User: The target is a DUF4250 domain-containing protein from Alteromonadales.

Target sequence: MDLHKATNMDPNILLGIVNDQLRHECKDLHSLAMMMDVDEFTLEDKMARIGYHYEADLNQFSPDL

Starting antibody Fv: VH: EVQLVQSGAEVKKPGESLKISCKGSGYTFTSYAIGWVRQMPGKGLEWMGFIKPKYSRTNYAPSFQGQVTISADKSISTAYLQWSSLKASDTAMYYCARGLRGGSFSILASWGQGTLVTVSS VL: DIQMTQSPSSLSASVGDRVTITCRASQSISNYLAWYQQKPGKAPKLLIYAASTLQSGVPSRFSGSGSGTDFTLTISSLQPEDFATYYCQQDNSTPWTFGQGTKVEIK

Folding the sequences together gives this model.
């Protein structure tokens, strides 16, 4: 994936991509951020806009409900 | 109605400490990120950082990392901005703000009235 | 850091004029752009987010457009209460950065 394009994505599309990466390639948010070359807070903020937060126990972005 | 009410203006000398406050009401305080924006006299706006009060999780803009401390007391729905040793260059208006959506602090829908901090050498 | 450059730095216009303010990002930010209005002595007020989405309670004479690097705030018919400084802000990547502001004065 082009890392600069990741920050330009629609958050709803990005959600699917980052959760797929967390499921298959990355063990935590830090390693995901490093792999994507994107600040952890940038990723978290984009997901927070669509009502999602990172859950370390599940290693995924989950809905705020 | 969402309201963010800040503490009053401060006049300080270099080297003094300071802690200013922002009290939120009209919403569930722990459900939203809240943070701070600086406006130096005659200048534009600068994002400083924010806190997610539920877990006391903070994020700072790089230029403010180590320069200030952002904290919150969720029992009284209040966020704080704190300096251990003020400099003359800290003279500015400081706004607290709350994000439009939950834990996001990137779209700032609600703002406090501002706290003017004057640091004279 | 993503630099945001606004133009013009200031302008004077008459009531009823169409006013256009531009904002340029140093790299693509897609539609991750917000516009704020700040009147003297007051906190900023959110006008537009996601480049073109009008915030609740903001008059329809305000509109935003653009994507990528070039963005525009338009006031279709300037009113006396629109005297203010306008800021764009990118929220694509931290640190979130603001433009230097555009001061709009009413003749």

Advisor: All structures and outcomes here are computed predictions, with no experimental check.

User: Numbering each chain sequentially, with H: for heavy, L: for light and no prefix for the target, what does L:I29F/L:S93N do? L:I29 in CDR-L1 only grazes N8, and L:S93 in CDR-L3 grazes T7 and T42.

Advisor: The pair is predicted to be beneficial and becomes the current lead. L:N93 packs against T42, while L:F29 stays marginal to N8. In CDR-H2, H:F50 and H:K52 gain contact with F41, though H:R101 leaves R49. Either mutation could be responsible.

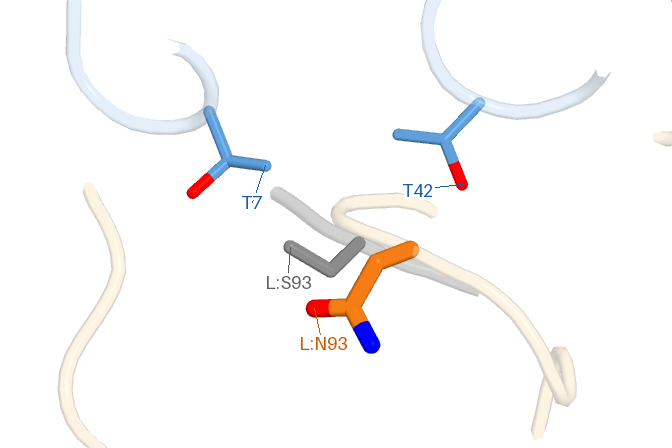
L:S93N beside T7 and T42, with the old side chain gray, the new one orange and target residues blue. Throughout, dashed lines are the polar contacts of just the one model drawn; the text goes by what most predictions agree on, which may be fewer bonds.

User: What about H:S104D/L:N93S? H:S104 in CDR-H3 rests on F41 and hydrogen-bonds to its backbone and to D45, while L:N93 contacts T42.

Advisor: Predicted affinity decreases sharply. H:D104 puts a negative charge near D45, and L:S93 hardly reaches T42. Repulsion is plausible, but the two effects cannot be separated.

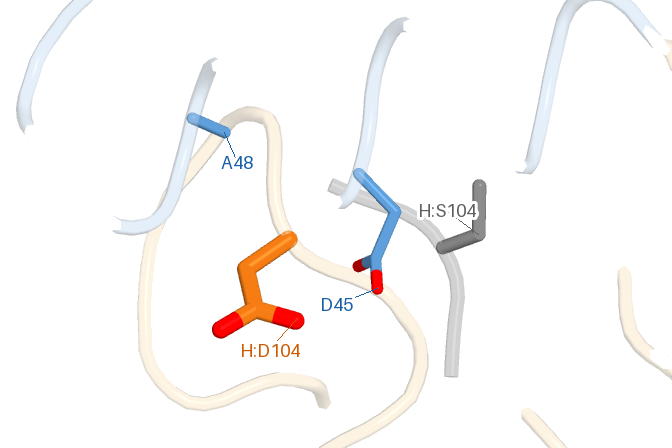
H:S104D with D45 and A48, the old binder overlaid on the new pose.

User: L:F29 is at the fringe of N8. How does L:F29Y fare?

Advisor: It is expected to be a much weaker binder. L:Y29 is just as peripheral, but H:L100 loses A48 and R49. Perhaps the hydroxyl fits poorly beneath CDR-L1 and shifts the pose.

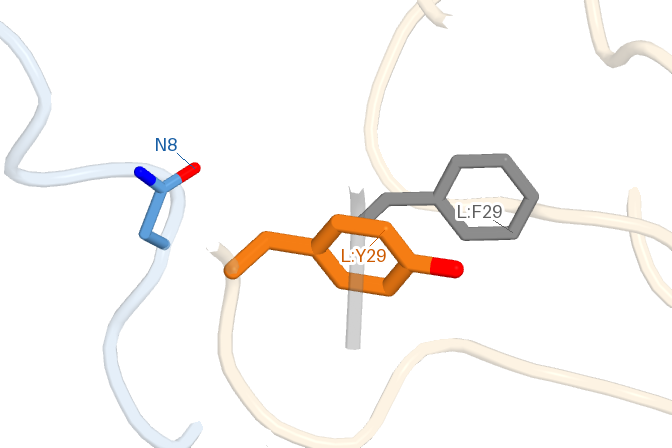
L:F29Y near N8.

User: H:L100 in CDR-H3 lies against A48 and R49. What happens with H:L100R?

Advisor: The mutation is predicted to be deleterious. H:R100 finds no lasting contact, and H:R101 loses its salt bridge to D64. A long, charged side chain probably cannot reproduce leucine's compact packing.

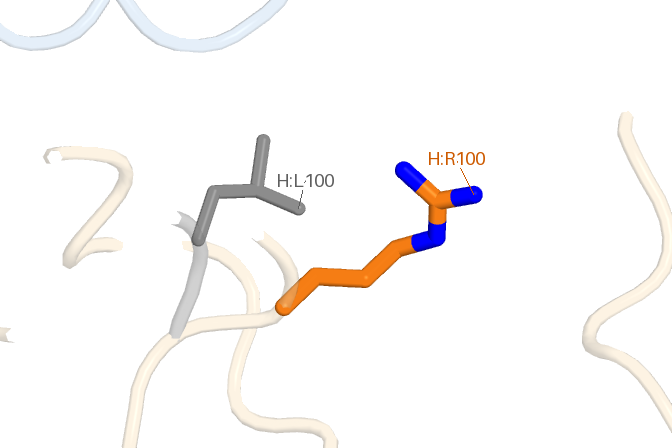
H:L100R, with the old binder overlaid on the new pose and no target residue close enough to draw.

User: What if L:F29, with its faint contact to N8, is changed by L:F29L?

Advisor: Predicted affinity decreases. Leucine also just brushes N8, while H:K52 comes away from F41 and E44. The position may act indirectly, by supporting its loop.

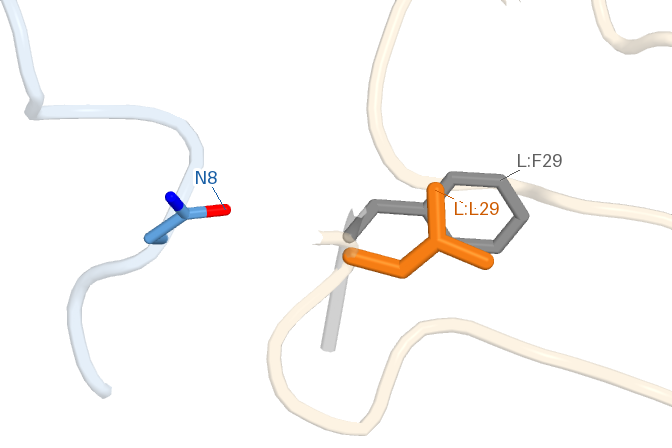
L:F29L near N8.

User: And H:L100Y, replacing the leucine that touches A48 and R49?

Advisor: A weaker binder is expected. Like arginine, tyrosine makes no consistent target contact here, suggesting that larger side chains do not fit as leucine does.

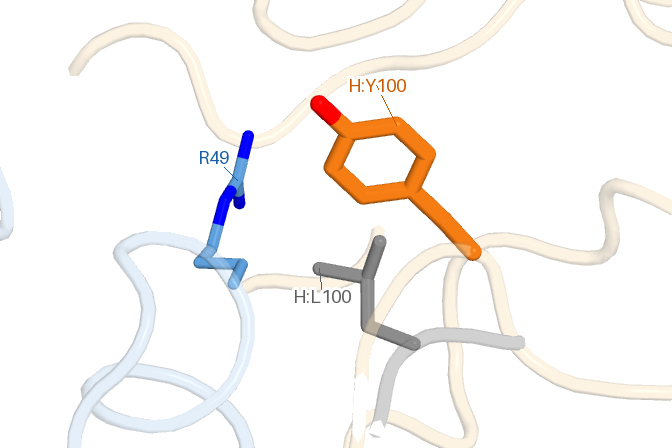
H:L100Y with R49, the old binder overlaid on the new pose.

User: How about H:S104D/L:T94Y? H:S104 bonds to F41 and D45, while L:T94 touches D39 and hydrogen-bonds through its backbone to T42.

Advisor: Together they are predicted to be strongly deleterious. L:Y94 keeps the T42 bond but loses D39, and H:D104 again sits near D45. The recurring charge conflict casts suspicion on aspartate, though it has not been tried alone.

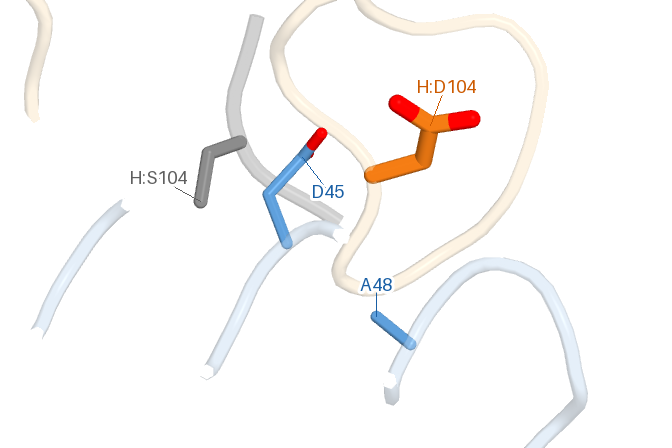
H:S104D with D45 and A48, the old binder overlaid on the new pose.

User: What does H:S104K/L:Y32D give? The serine contacts F41 and D45, and L:Y32 in CDR-L1 packs against K46 and R49.

Advisor: Predicted affinity decreases greatly. H:K104 forms a salt bridge with D45, and L:D32 forms them with K46 and R49. However, serine's bonds and tyrosine's packing are gone, and L:D91 ends up near the like-charged D45. Complementary charges apparently do not compensate for the lost fit, whichever mutation is more to blame.

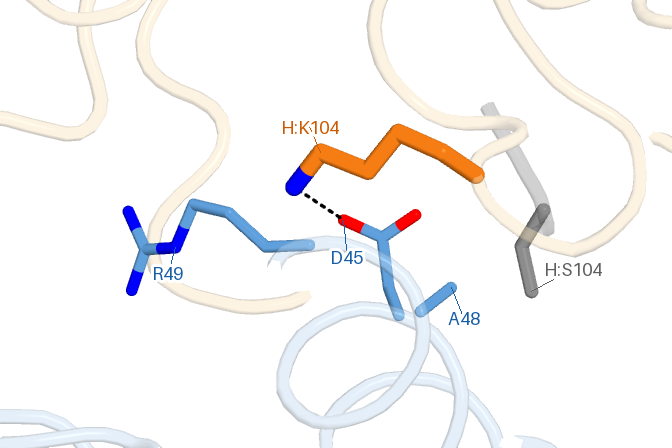
H:S104K with D45, A48 and R49, the old binder overlaid on the new pose.

User: What about L:F29V, at the position that skims N8?

Advisor: This is expected to be a weaker binder. Valine skims N8 too, and H:K52 loses its salt bridge to E44. Direct contacts do not explain why phenylalanine is preferred over tyrosine, leucine and valine; a large, wholly nonpolar ring may brace the loop best.

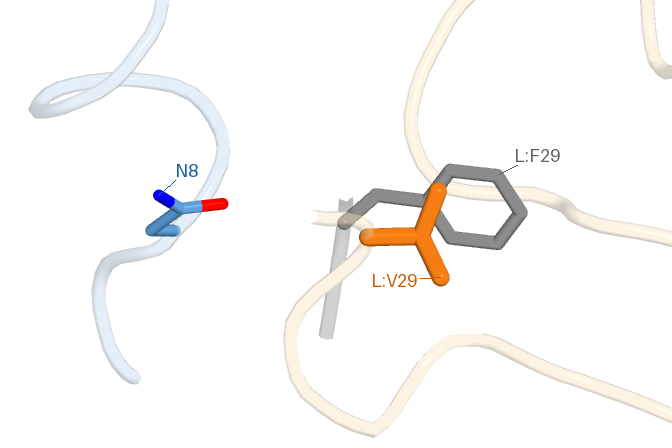
L:F29V near N8.

User: L:N93 packs against T42. What does L:N93G do?

Advisor: Predicted affinity increases, making this the current lead. Glycine scarcely touches T42 and H:R101 loses its D64 salt bridge, but H:S104 gains packing against D45. Glycine's backbone freedom may let CDR-L3 settle more comfortably.

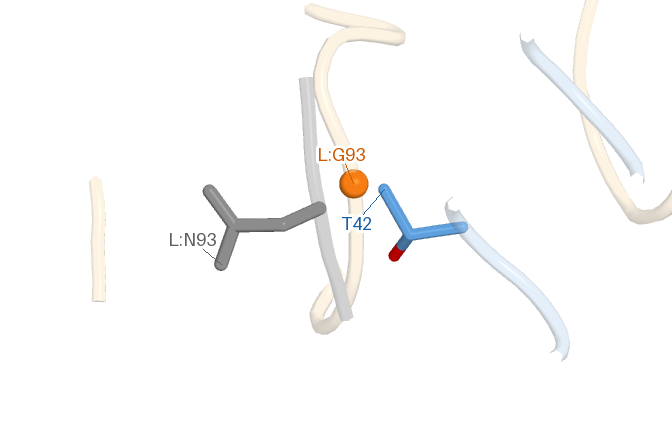
L:N93G beside T42.

User: H:R101 in CDR-H3 still rests against D64. How does H:R101N turn out?

Advisor: It is predicted to be highly deleterious. H:N101 hydrogen-bonds to the A48 backbone instead, while H:L100 loses its packing and H:S104 its bond to F41. Arginine's reach may help keep the whole loop in place.

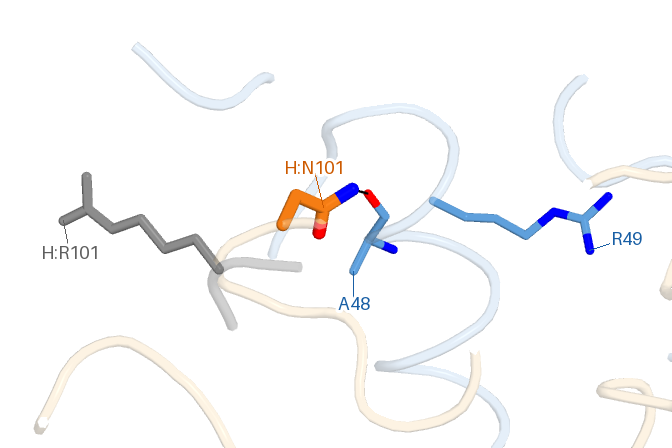
H:R101N with A48 and R49, the old binder overlaid on the new pose.

User: L:D91 in CDR-L3 holds R49 through a salt bridge and a backbone hydrogen bond. What about L:D91E?

Advisor: A stronger binder is expected, and it takes over as the current lead. L:E91 gives up the backbone bond but keeps the salt bridge and packs against R49, while L:W96 gains contact with F41. The extra methylene probably lets the acid meet R49 at a better angle.

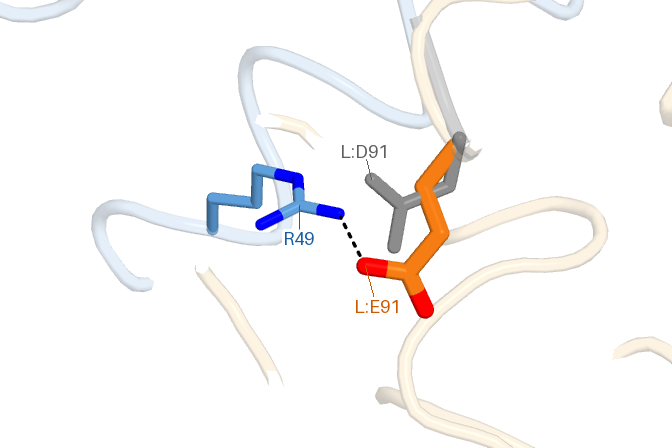
L:D91E beside R49.

User: H:Y55 in CDR-H2 touches A56. What is the effect of H:Y55I?

Advisor: Predicted affinity decreases. Isoleucine has no stable contact with the target, probably because it is too short to reach A56.

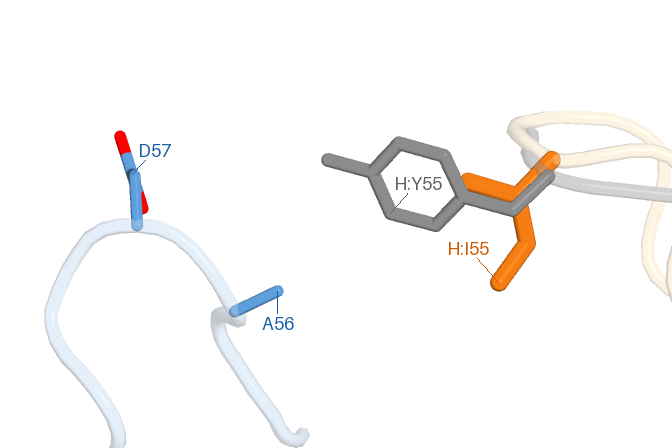
H:Y55I with A56 and D57.

User: And H:S106F? That CDR-H3 serine hydrogen-bonds to both D45 and R49.

Advisor: A far weaker binder is expected. The complex has no reliable predicted pose, so new contacts cannot be described. Phenylalanine lacks serine's hydroxyl and is probably too bulky for this polar spot.

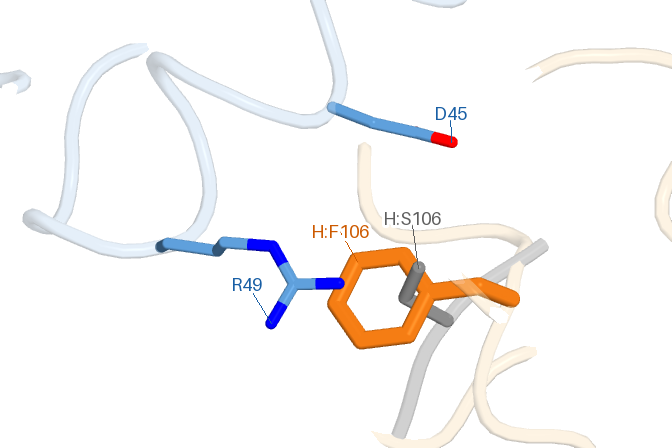
H:S106F with D45 and R49.

User: H:K52 packs against F41 and E44 and forms a salt bridge with the latter. How does H:K52R compare?

Advisor: The swap is predicted to be deleterious. Arginine retains E44 but loses F41, suggesting that lysine's slim chain matters along with its charge.

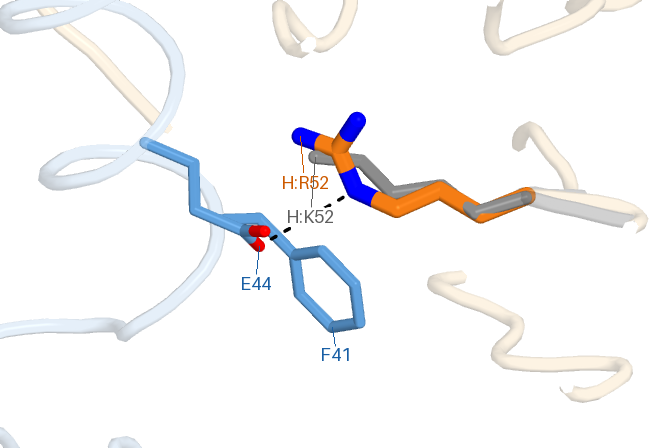
H:K52R with F41 and E44.

User: What happens with L:E91D/L:N92L? L:E91 packs and pairs with R49, while L:N92 makes side-chain and backbone hydrogen bonds to K46.

Advisor: Predicted affinity decreases steeply. L:D91 still pairs with R49 but lies near D45, and L:L92 trades the K46 bonds for packing on T7 and N8. Aspartate was already the less favored residue at L:91, and losing the K46 bonds probably adds to the cost.

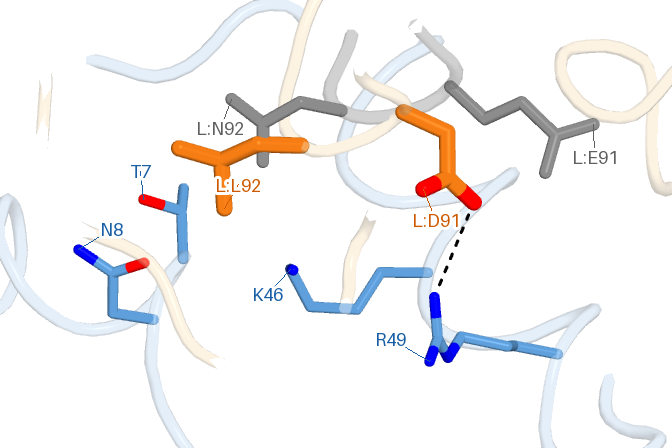
L:E91D/L:N92L with T7, N8, K46 and R49.

User: What about H:K52R/H:R57E? H:K52 contacts F41 and E44, while H:R57, also in CDR-H2, lies on F41 and forms salt bridges with E40 and E44.

Advisor: The combination is predicted to be severely deleterious. H:R52 again keeps only E44, and H:E57 faces E40 with a like charge. The drop exceeds that of H:K52R alone, so the charge reversal likely does further harm.

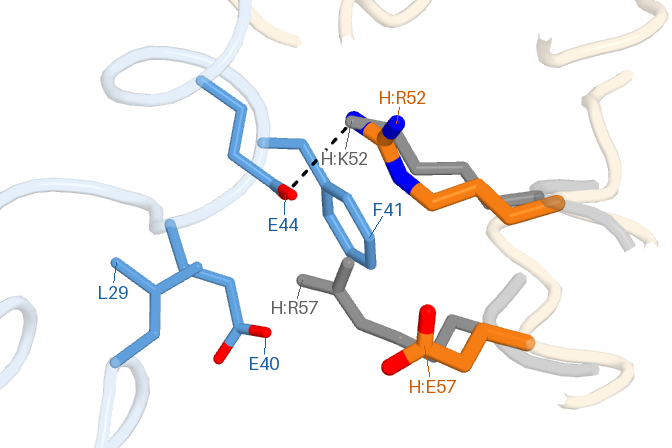
H:K52R/H:R57E with the target's L29, E40, F41 and E44.

User: H:F50 packs against F41. What does H:F50Y do?

Advisor: It is expected to be a much weaker binder. The ring still meets F41, but L:W96 loses F41 and T42, and H:K52 loses packing on E44. The added hydroxyl may crowd this closely fitted cluster.

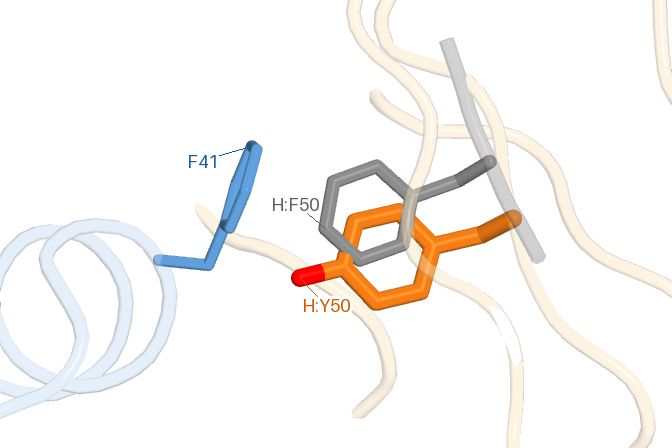
H:F50Y beside F41.

User: Which design is best overall, and what does this target want from a binder?

Advisor: The current lead carries L:I29F/L:D91E/L:S93G. It is expected to be a much stronger binder than the start, and its interface is predicted with confidence.

Final sequence: VH: EVQLVQSGAEVKKPGESLKISCKGSGYTFTSYAIGWVRQMPGKGLEWMGFIKPKYSRTNYAPSFQGQVTISADKSISTAYLQWSSLKASDTAMYYCARGLRGGSFSILASWGQGTLVTVSS VL: DIQMTQSPSSLSASVGDRVTITCRASQSFSNYLAWYQQKPGKAPKLLIYAASTLQSGVPSRFSGSGSGTDFTLTISSLQPEDFATYYCQQENGTPWTFGQGTKVEIK

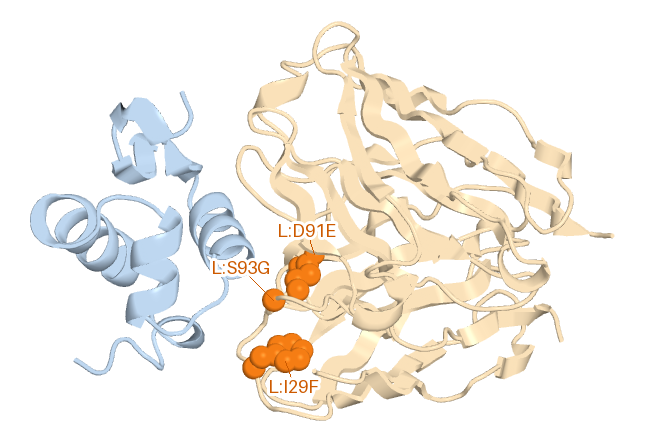
The final complex, with the target pale blue, the binder pale orange and side chains that differ from the start as orange spheres.

The predictions favor a close fit along the target's helical stretch from E40 to R49. Around F41 they favor the aromatic rings of H:F50 and L:W96, with positive H:K52 and H:R57 pairing with E40 and E44. D45 suits small polar partners, namely H:S106 and probably H:S104. R49 suits the salt bridge from L:E91 and packing by H:L100, H:I107 and L:Y32, while K46 takes hydrogen bonds from L:N92.

At the edges, the predictions favor long side chains, with H:Y55 reaching A56 and H:R101 reaching H53 and D64. They also favor L:F29 and L:G93, which hardly touch the target and probably shape their loops.

They disfavor acids that crowd E40 or D45, extra bulk at H:100 or H:106, and added hydroxyls at H:50 or L:29. New salt bridges that displace existing packing and hydrogen bonds also appear to be a poor trade.